Researcher: The target is the transcriptional regulatory protein UhpA from Rhodobacterales.

Target sequence: MKRLLIADDHLMIGSAMVYLLKQLDPSIHTVSVGSAKAALETVAEGKPFDLVLLDYDMPGTNGIKGMGLIHKDHPEQTVGIISGRTEPHLVKAAIAAGAVGWLPKSMSDEPLLHALRMMAAGGQFVPTDVLAELKSNDDRWDLFSEAEQRVAKQLAQGLSDKEIALSLELEPKTIRNHVRNILRKAGAESRTKFALAFHESR

Starting minibinder: MNAREILERVGEELKAEGNEKVAYYAARVFLFVYEDGVTDPERILEILDDVAERFGFDEEDYRELRRRIEERRRR

Here is the predicted structure of the unmutated complex.
Amino acid sequence: MKRLLIADDHLMIGSAMVYLLKQLDPSIHTVSVGSAKAALETVAEGKPFDLVLLDYDMPGTNGIKGMGLIHKDHPEQTVGIISGRTEPHLVKAAIAAGAVGWLPKSMSDEPLLHALRMMAAGGQFVPTDVLAELKSNDDRWDLFSEAEQRVAKQLAQGLSDKEIALSLELEPKTIRNHVRNILRKAGAESRTKFALAFHESR
Amino acid sequence: MNAREILERVGEELKAEGNEKVAYYAARVFLFVYEDGVTDPERILEILDDVAERFGFDEEDYRELRRRIEERRRR
Repeated sequence: MKRLLIADDHLMIGSAMVYLLKQLDPSIHTVSVGSAKAALETVAEGKPFDLVLLDYDMPGTNGIKGMGLIHKDHPEQTVGIISGRTEPHLVKAAIAAGAVGWLPKSMSDEPLLHALRMMAAGGQFVPTDVLAELKSNDDRWDLFSEAEQRVAKQLAQGLSDKEIALSLELEPKTIRNHVRNILRKAGAESRTKFALAFHESR
Repeated sequence: MNAREILERVGEELKAEGNEKVAYYAARVFLFVYEDGVTDPERILEILDDVAERFGFDEEDYRELRRRIEERRRR
């Protein structure tokens, strides 16, 4: 991870994160902004970020909505949510909307850096109690949007992007985008590993 | 001022003075105050002590932060 963007309307939190990351890994360039709008503008300037972190509780445009605005024009931008809230239904909604993870703001320094590096690499991070809840029931499909669930079911059957596009009467580009997001959200390294994990229809 | 406003004010002052490390400590305390919904300024020092122990605050920096919180709490 080389470049990180953080949006939090509490400026002291953004400044604290910049300071912390500089102490833990000086090679990371961290940019801090005060709103979802400012985050979108910064992403639009064209220098890539390995991860964009949005505070959930921003006034006006919350972190999930802000992520949607970023993804509209920058669908390949990796976005995570950071928050003091850890309610499982909010975390599930964020993942379904395209977040790579949800970070508690209270994380200790080294675990926080490790989680950020994992998320920047496309790995999923969620609080442990939320992860345990997801694994203990058939909510795995709730990670995906309604559109993504239609694609994911056929992906789990081993269909190619072309086969899925034909079956759902969608453009191949749309299917490629859904598959990329599905694999990222599921934490699957490949289509084959995704199919193995989801083949049991649970 | 409530607990969150005191910490925000102290953090802003520390950052403006170039004391980024103590400002970072203030931000750590602010997170716990904010997440626990604490508004009573009487509880800031209790939370500071817990956070300082948990994150290993430097003794000199802890005393500086504590002093500033106490000054603002009296106002």

Modeller: All structures and binding changes here are computed from a model's assessment of the interface, not measured.

Researcher: What happens with Arg28→Phe and Glu35→Asp, both in the binder's second helix?

Modeller: Computed binding goes down sharply. Arg28 forms a salt bridge with target Asp109 and a hydrogen bond to the backbone of target Met107. Phenylalanine can do neither and rests against target Ser106, while binder Tyr24 also loses its hydrogen bond to Asp109. The shorter Asp35 hardly reaches target Gly84. The lost polar bonds are the likelier cause, though the substitutions come together.

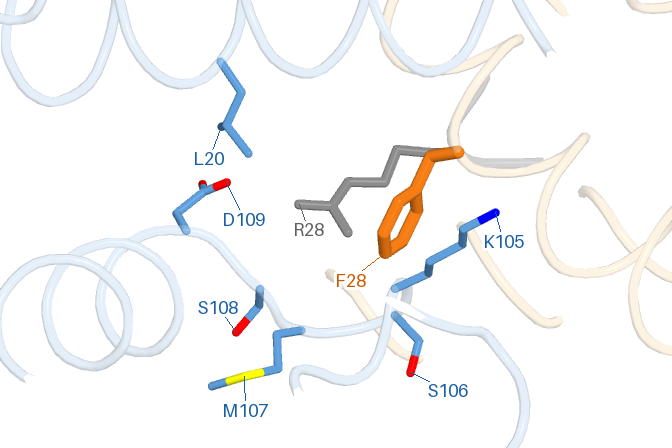
Arg28→Phe near target Ser106, Met107 and Asp109, with the old side chain gray, the new one orange and target residues blue. The close-ups each come from a single predicted structure, whose polar contacts are dashed; the text goes by what most predictions agree on, which may be fewer bonds.

Researcher: And Lys21→Met with Ala27→Trp, in the same helix?

Modeller: There is a large fall in computed binding, and the mutant has no reliable placement on the target. In the starting design, Lys21 lies against target Tyr19 and Ala27 against target Met12. Tryptophan may be too bulky for the alanine's space, but that is only an inference.

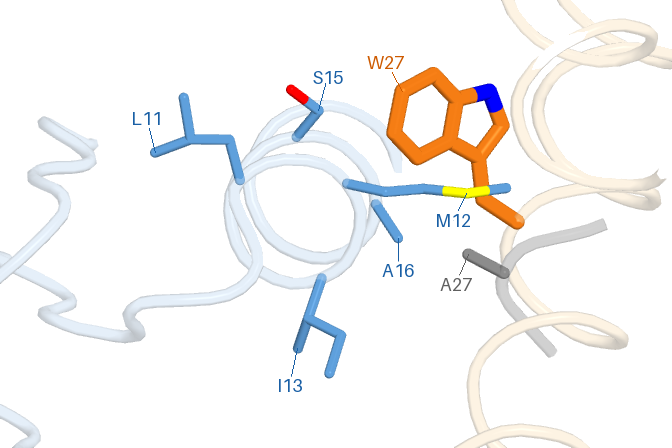
Ala27→Trp with target Met12, Ile13 and Ala16.

Researcher: What about Leu31→Ile with Tyr34→Arg?

Modeller: Computed binding goes up, making this mutant the current lead. Ile31 packs against target Ile13 and Lys105, as leucine did. Arg34 keeps the tyrosine's contact with target His10 and adds a hydrogen bond to it, although its positive charge sits near Lys105. Elsewhere on the binder, Arg28 gains a hydrogen bond to the Lys105 backbone and Phe32 meets target Ser106. Either substitution could be responsible.

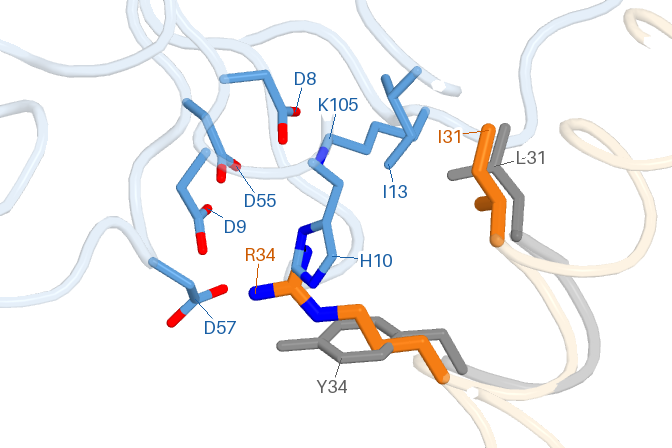
Tyr34→Arg and Leu31→Ile with target His10, Ile13 and Lys105.

Researcher: On that lead, how do Arg4→Leu and Arg28→Gln fare?

Modeller: They take computed binding down. Position 4, in the first helix, makes no lasting target contact either way. Glutamine at 28 is shorter than arginine and neutral, and it only grazes target Ser108, giving up the salt bridge and backbone hydrogen bonds. Binder Tyr24 also switches its hydrogen bond from target Asp109 to Ser108. That points to position 28.

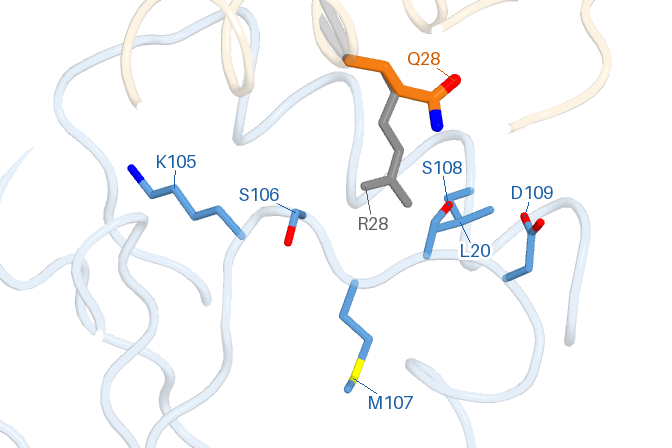
Arg28→Gln with target Lys105, Met107, Ser108 and Asp109.

Researcher: Suppose the second helix takes Phe32→Leu and Glu35→Leu.

Modeller: Computed binding stays about level, so the current lead is kept. Leu32 loses the phenylalanine's contact with target Ser106, while Leu35 sits against target Gly84 as glutamate did. Unless the effects cancel, neither the ring at 32 nor the charge at 35 seems essential.

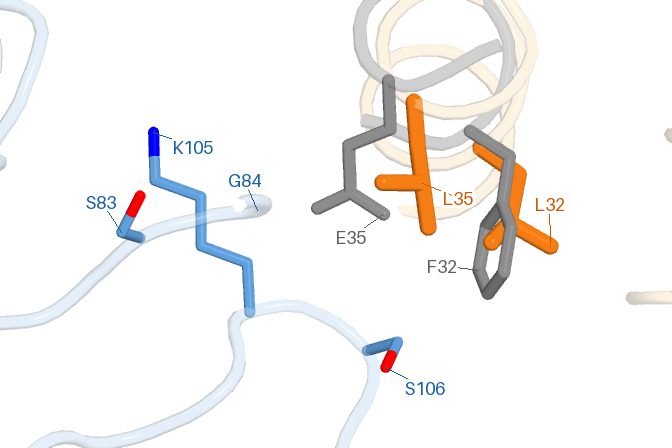
Glu35→Leu and Phe32→Leu with target Gly84 and Ser106.

Researcher: What does Ala27→Phe do alone?

Modeller: Computed binding drops steeply. The ring reaches target Ala16 as well as Met12, but other contacts suffer. Binder Lys15 stops packing against target Ser15, binder Lys21 leaves target Tyr19, and binder Arg28 loses its bond to the target's Lys105 backbone. The extra bulk probably stops the helix from seating closely.

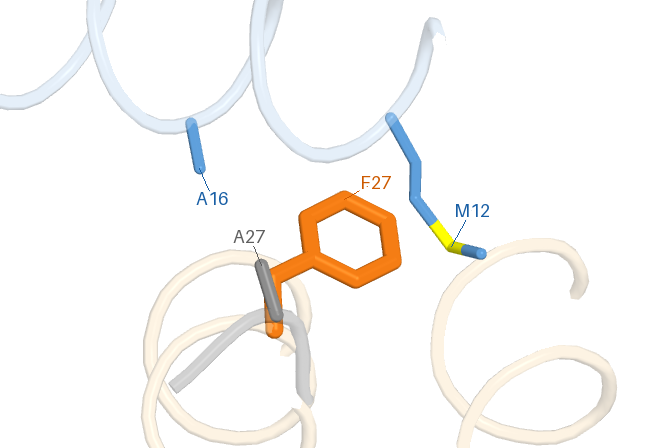
Ala27→Phe with target Met12 and Ala16.

Researcher: How about Glu20→Val with Tyr24→Ile?

Modeller: Computed binding goes far down, with no trustworthy bound arrangement. In the current lead, Glu20 touches target Tyr19, while Tyr24 spreads over target Ala16, Tyr19 and Leu20 and hydrogen-bonds to target Asp109. Isoleucine has neither the broad ring nor the hydroxyl. Both new residues also branch near the backbone, which suits helices less well, so several causes are possible.

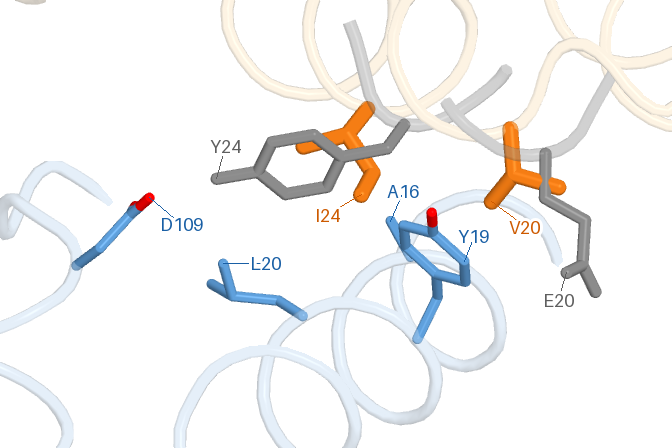
Tyr24→Ile and Glu20→Val with target Ala16, Tyr19, Leu20 and Asp109.

Researcher: And Arg28→Asn together with Glu35→Gln?

Modeller: The loss in computed binding is large. Asn28 holds no contact with the target, apparently too short to reach Asp109 or the backbone that arginine bonds to. Gln35 only brushes target Gly84 and Ser106, where glutamate packs against Gly84. I suspect position 28, though this pair cannot separate the effects.

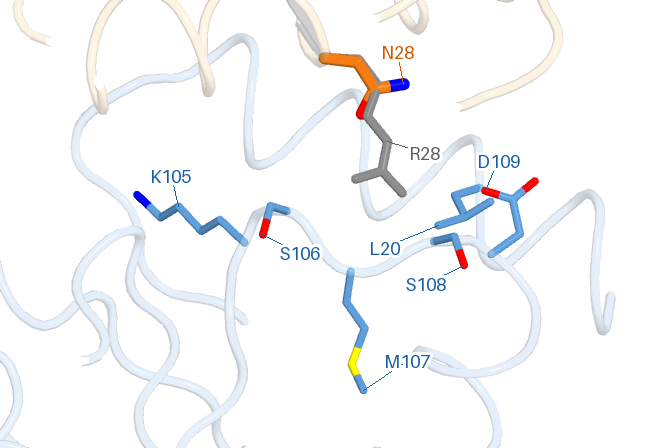
Arg28→Asn with target Lys105, Met107 and Asp109.

Researcher: What comes of Lys15→Ile in the first helix and Leu45→Phe in the third?

Modeller: Computed binding rises, and both substitutions join the current lead. Ile15 gives up the lysine's hydrogen bond to target Ser15, but still packs there and now also meets target Leu11 and Met12. Binder Glu8 loses its contact with Met12. Covering that greasy patch is a plausible benefit. Position 45 stays off the target with either residue, though an indirect contribution is possible.

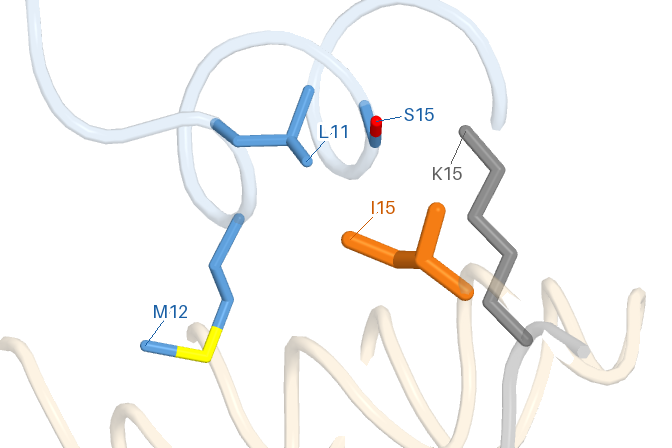
Lys15→Ile with target Leu11, Met12 and Ser15.

Researcher: What about Ala26→Leu, in the second helix?

Modeller: Down goes computed binding. Leucine packs against target Met12, which alanine only skims, but binder Ile15 loses its contact with target Ser15. The larger side chain may crowd the packing already in place around Met12.

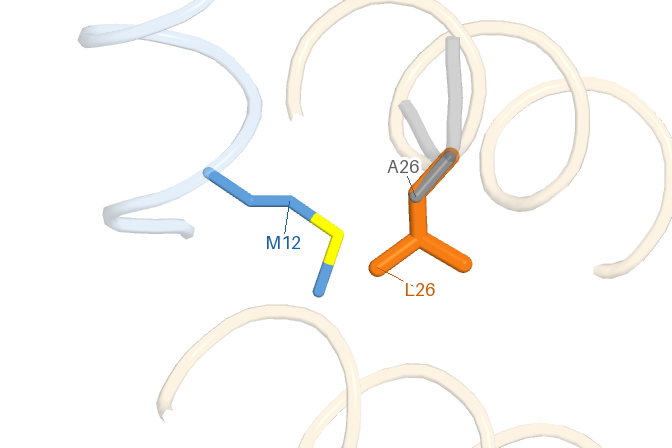
Ala26→Leu with target Met12.

Researcher: And Ala27→Gly, next door?

Modeller: Computed binding falls heavily. Without the methyl group, the position scarcely touches target Met12, and glycine also tends to destabilize helices. Since phenylalanine does badly here too, the site seems to need a side chain that is present but small.

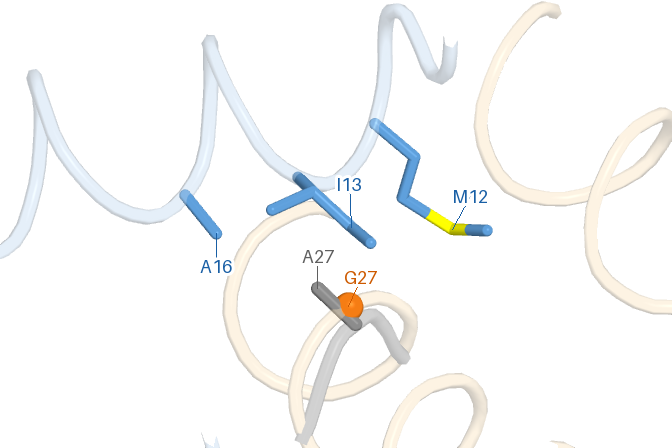
Ala27→Gly with target Met12, Ile13 and Ala16.

Researcher: How does the mutant with Glu8→His and Tyr24→Met compare?

Modeller: Its computed binding is lower. Met24 still covers target Ala16, Tyr19 and Leu20 but loses the hydrogen bond to target Asp109, and binder Arg28 loses its bonds to the target backbone. In the current lead, Glu8 hydrogen-bonds to target His10, whereas histidine makes only glancing contact with His10 and Met12. Each substitution removes a polar link, so either could matter.

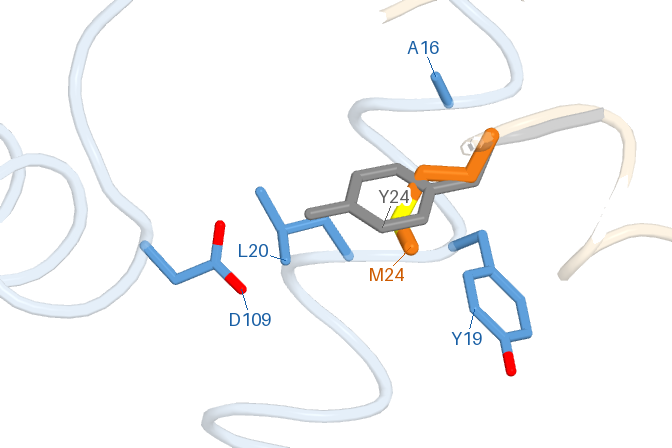
Tyr24→Met with target Ala16, Tyr19, Leu20 and Asp109.

Researcher: What if the binder takes Lys21→Phe and Tyr24→Phe?

Modeller: Computed binding goes down a long way, and the model finds no convincing docked position. Phe24 lacks the hydroxyl that bonds to target Asp109, and Phe21 puts a rigid ring where flexible lysine lies against target Tyr19. Without a dependable structure, I cannot say which matters more.

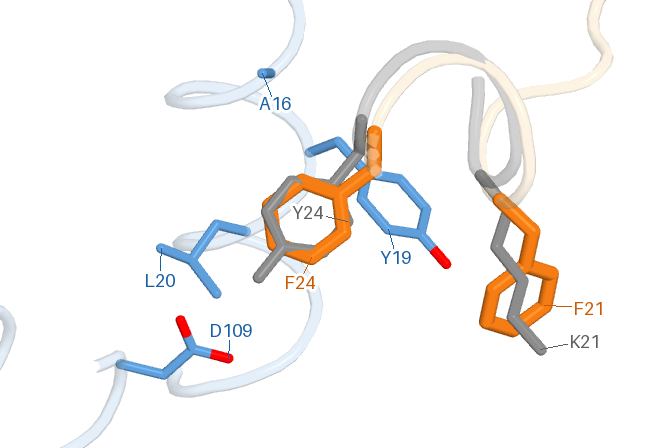
Tyr24→Phe and Lys21→Phe with target Ala16, Tyr19, Leu20 and Asp109.

Researcher: And Ala27→Leu with Arg28→Val?

Modeller: Computed binding plunges, and where the binder sits is again uncertain. Leucine adds bulk at the close contact with target Met12, while valine cannot supply arginine's salt bridge to target Asp109 or its bonds to the target backbone. Earlier mutants make both substitutions suspect.

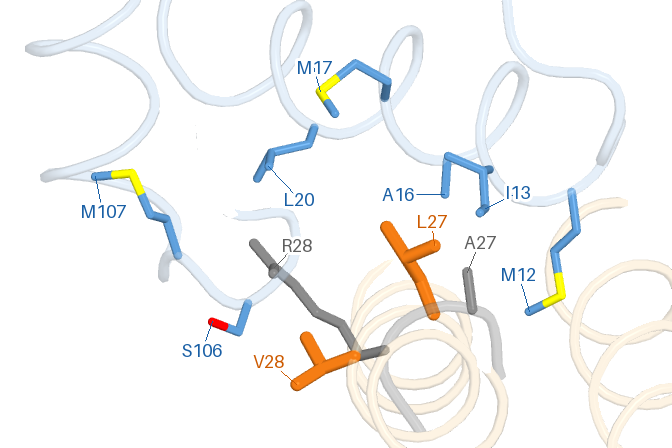
Ala27→Leu and Arg28→Val with target Met12, Ala16, Ser106 and Met107.

Researcher: What about Glu8→Met with Ile31→Leu, which restores the starting residue at 31?

Modeller: That pair lowers computed binding. Met8 touches target His10 but loses the glutamate's hydrogen bond. Leu31 meets target Ile13 and Lys105 just as isoleucine does, yet binder Phe32 slips off target Ser106. That contact first appeared alongside Ile31, so isoleucine may help position its neighbour, but the change at 8 could also explain the drop.

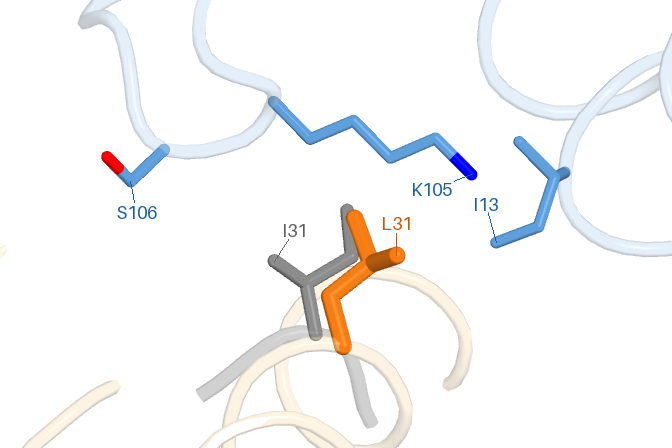
Ile31→Leu with target Ile13, Lys105 and Ser106.

Researcher: What does Glu35→Gln do by itself?

Modeller: Computed binding goes up, and Gln35 is carried into the current lead. The contacts don't explain it, since glutamate packs against target Gly84 and glutamine merely grazes Gly84 and Ser106. Losing the charge might help, but neutral leucine brought no gain when paired with Phe32→Leu. The result does suggest that Arg28→Asn caused the earlier loss when it accompanied this substitution.

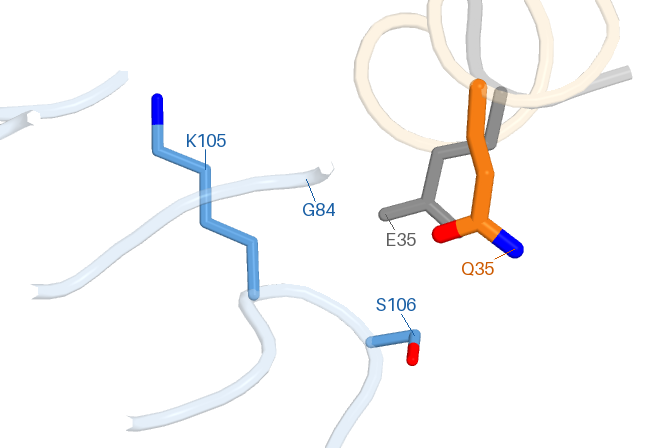
Glu35→Gln with target Gly84, Lys105 and Ser106.

Researcher: How do Leu7→Val, in the first helix, and Tyr24→Arg turn out?

Modeller: Computed binding is much reduced, and the contacts give no clear reason. Arg24 keeps the packing on target Ala16, Tyr19 and Leu20 and replaces the hydrogen bond to target Asp109 with a salt bridge. Position 7 hardly touches target Met12 either way, and binder Glu8 regains contact with it. A charged, flexible chain may suit this largely hydrophobic patch less than a ring, or valine may disturb the binder's fold.

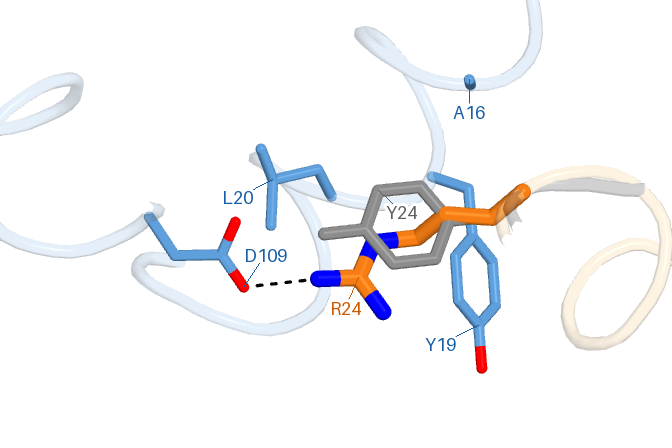
Tyr24→Arg with target Ala16, Tyr19, Leu20 and Asp109.

Researcher: And Tyr24→Phe with Arg28→Ser?

Modeller: Computed binding goes down by a wide margin. Phe24 preserves the ring's packing but cannot hydrogen-bond to target Asp109, and Ser28 has no sustained target contact. Neither position now holds Asp109, and the bond to the target's Met107 backbone is gone too. Binder Arg34 gains a hydrogen bond to target His10, which evidently does not compensate.

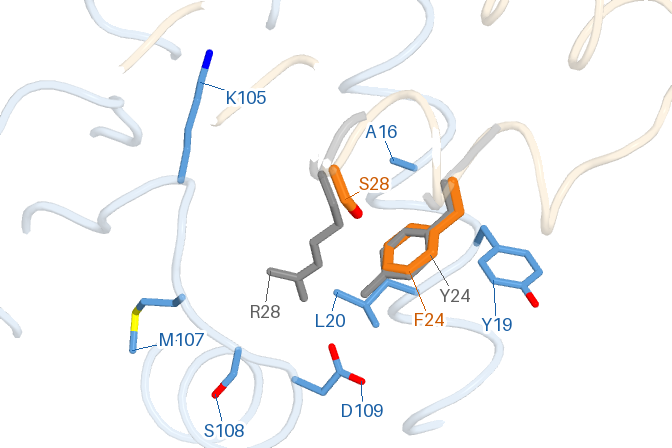
Tyr24→Phe and Arg28→Ser with target Tyr19, Leu20, Met107 and Asp109.

Researcher: Which design comes out best overall?

Modeller: The one carrying Lys15→Ile, Leu31→Ile, Tyr34→Arg, Glu35→Gln and Leu45→Phe. Its computed binding is far above that of the starting design, and its interface is predicted with confidence.

Final sequence: MNAREILERVGEELIAEGNEKVAYYAARVFIFVRQDGVTDPERIFEILDDVAERFGFDEEDYRELRRRIEERRRR

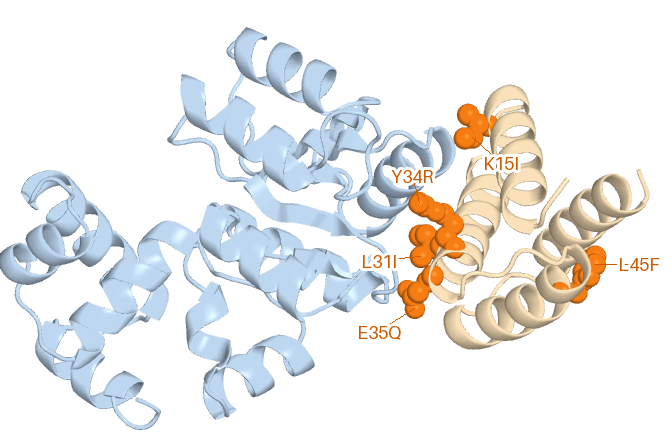
The whole final complex, with the target pale blue, the binder pale orange and side chains that differ from the start as orange spheres.

Researcher: So what does this target want from a binder?

Modeller: The predictions favor a second helix that combines close hydrophobic packing with a polar hold on target Asp109. Binder Tyr24 supplies a ring over target Ala16, Tyr19 and Leu20 and a hydroxyl for Asp109. Binder Arg28 supplies the length and charge to reach both Asp109 and the target's Met107 backbone. Every mutant replacing either one loses computed binding, though each also carries another substitution.

Around target Met12, the predictions favor small binder residues. Position 27 wants alanine, with both glycine and phenylalanine costly, and position 26 prefers alanine to leucine. The surrounding hydrophobic surface is covered by binder Ile15 on target Leu11 and Met12, binder Phe30 on target His10, Met12 and Ile13, and binder Ile31 on target Ile13 and Lys105.

At the edges, binder Glu20 and Lys21 rest on target Tyr19, and binder Phe55 on target Ser108. Glutamine is favored over glutamate at 35, while the individual value of binder Ile15, Ile31, Arg34 and Phe45 is unresolved because they arrive in pairs. The predictions argue against adding bulk at 26 or 27, against short or neutral residues at 28, and against giving up either the ring or the hydroxyl at 24.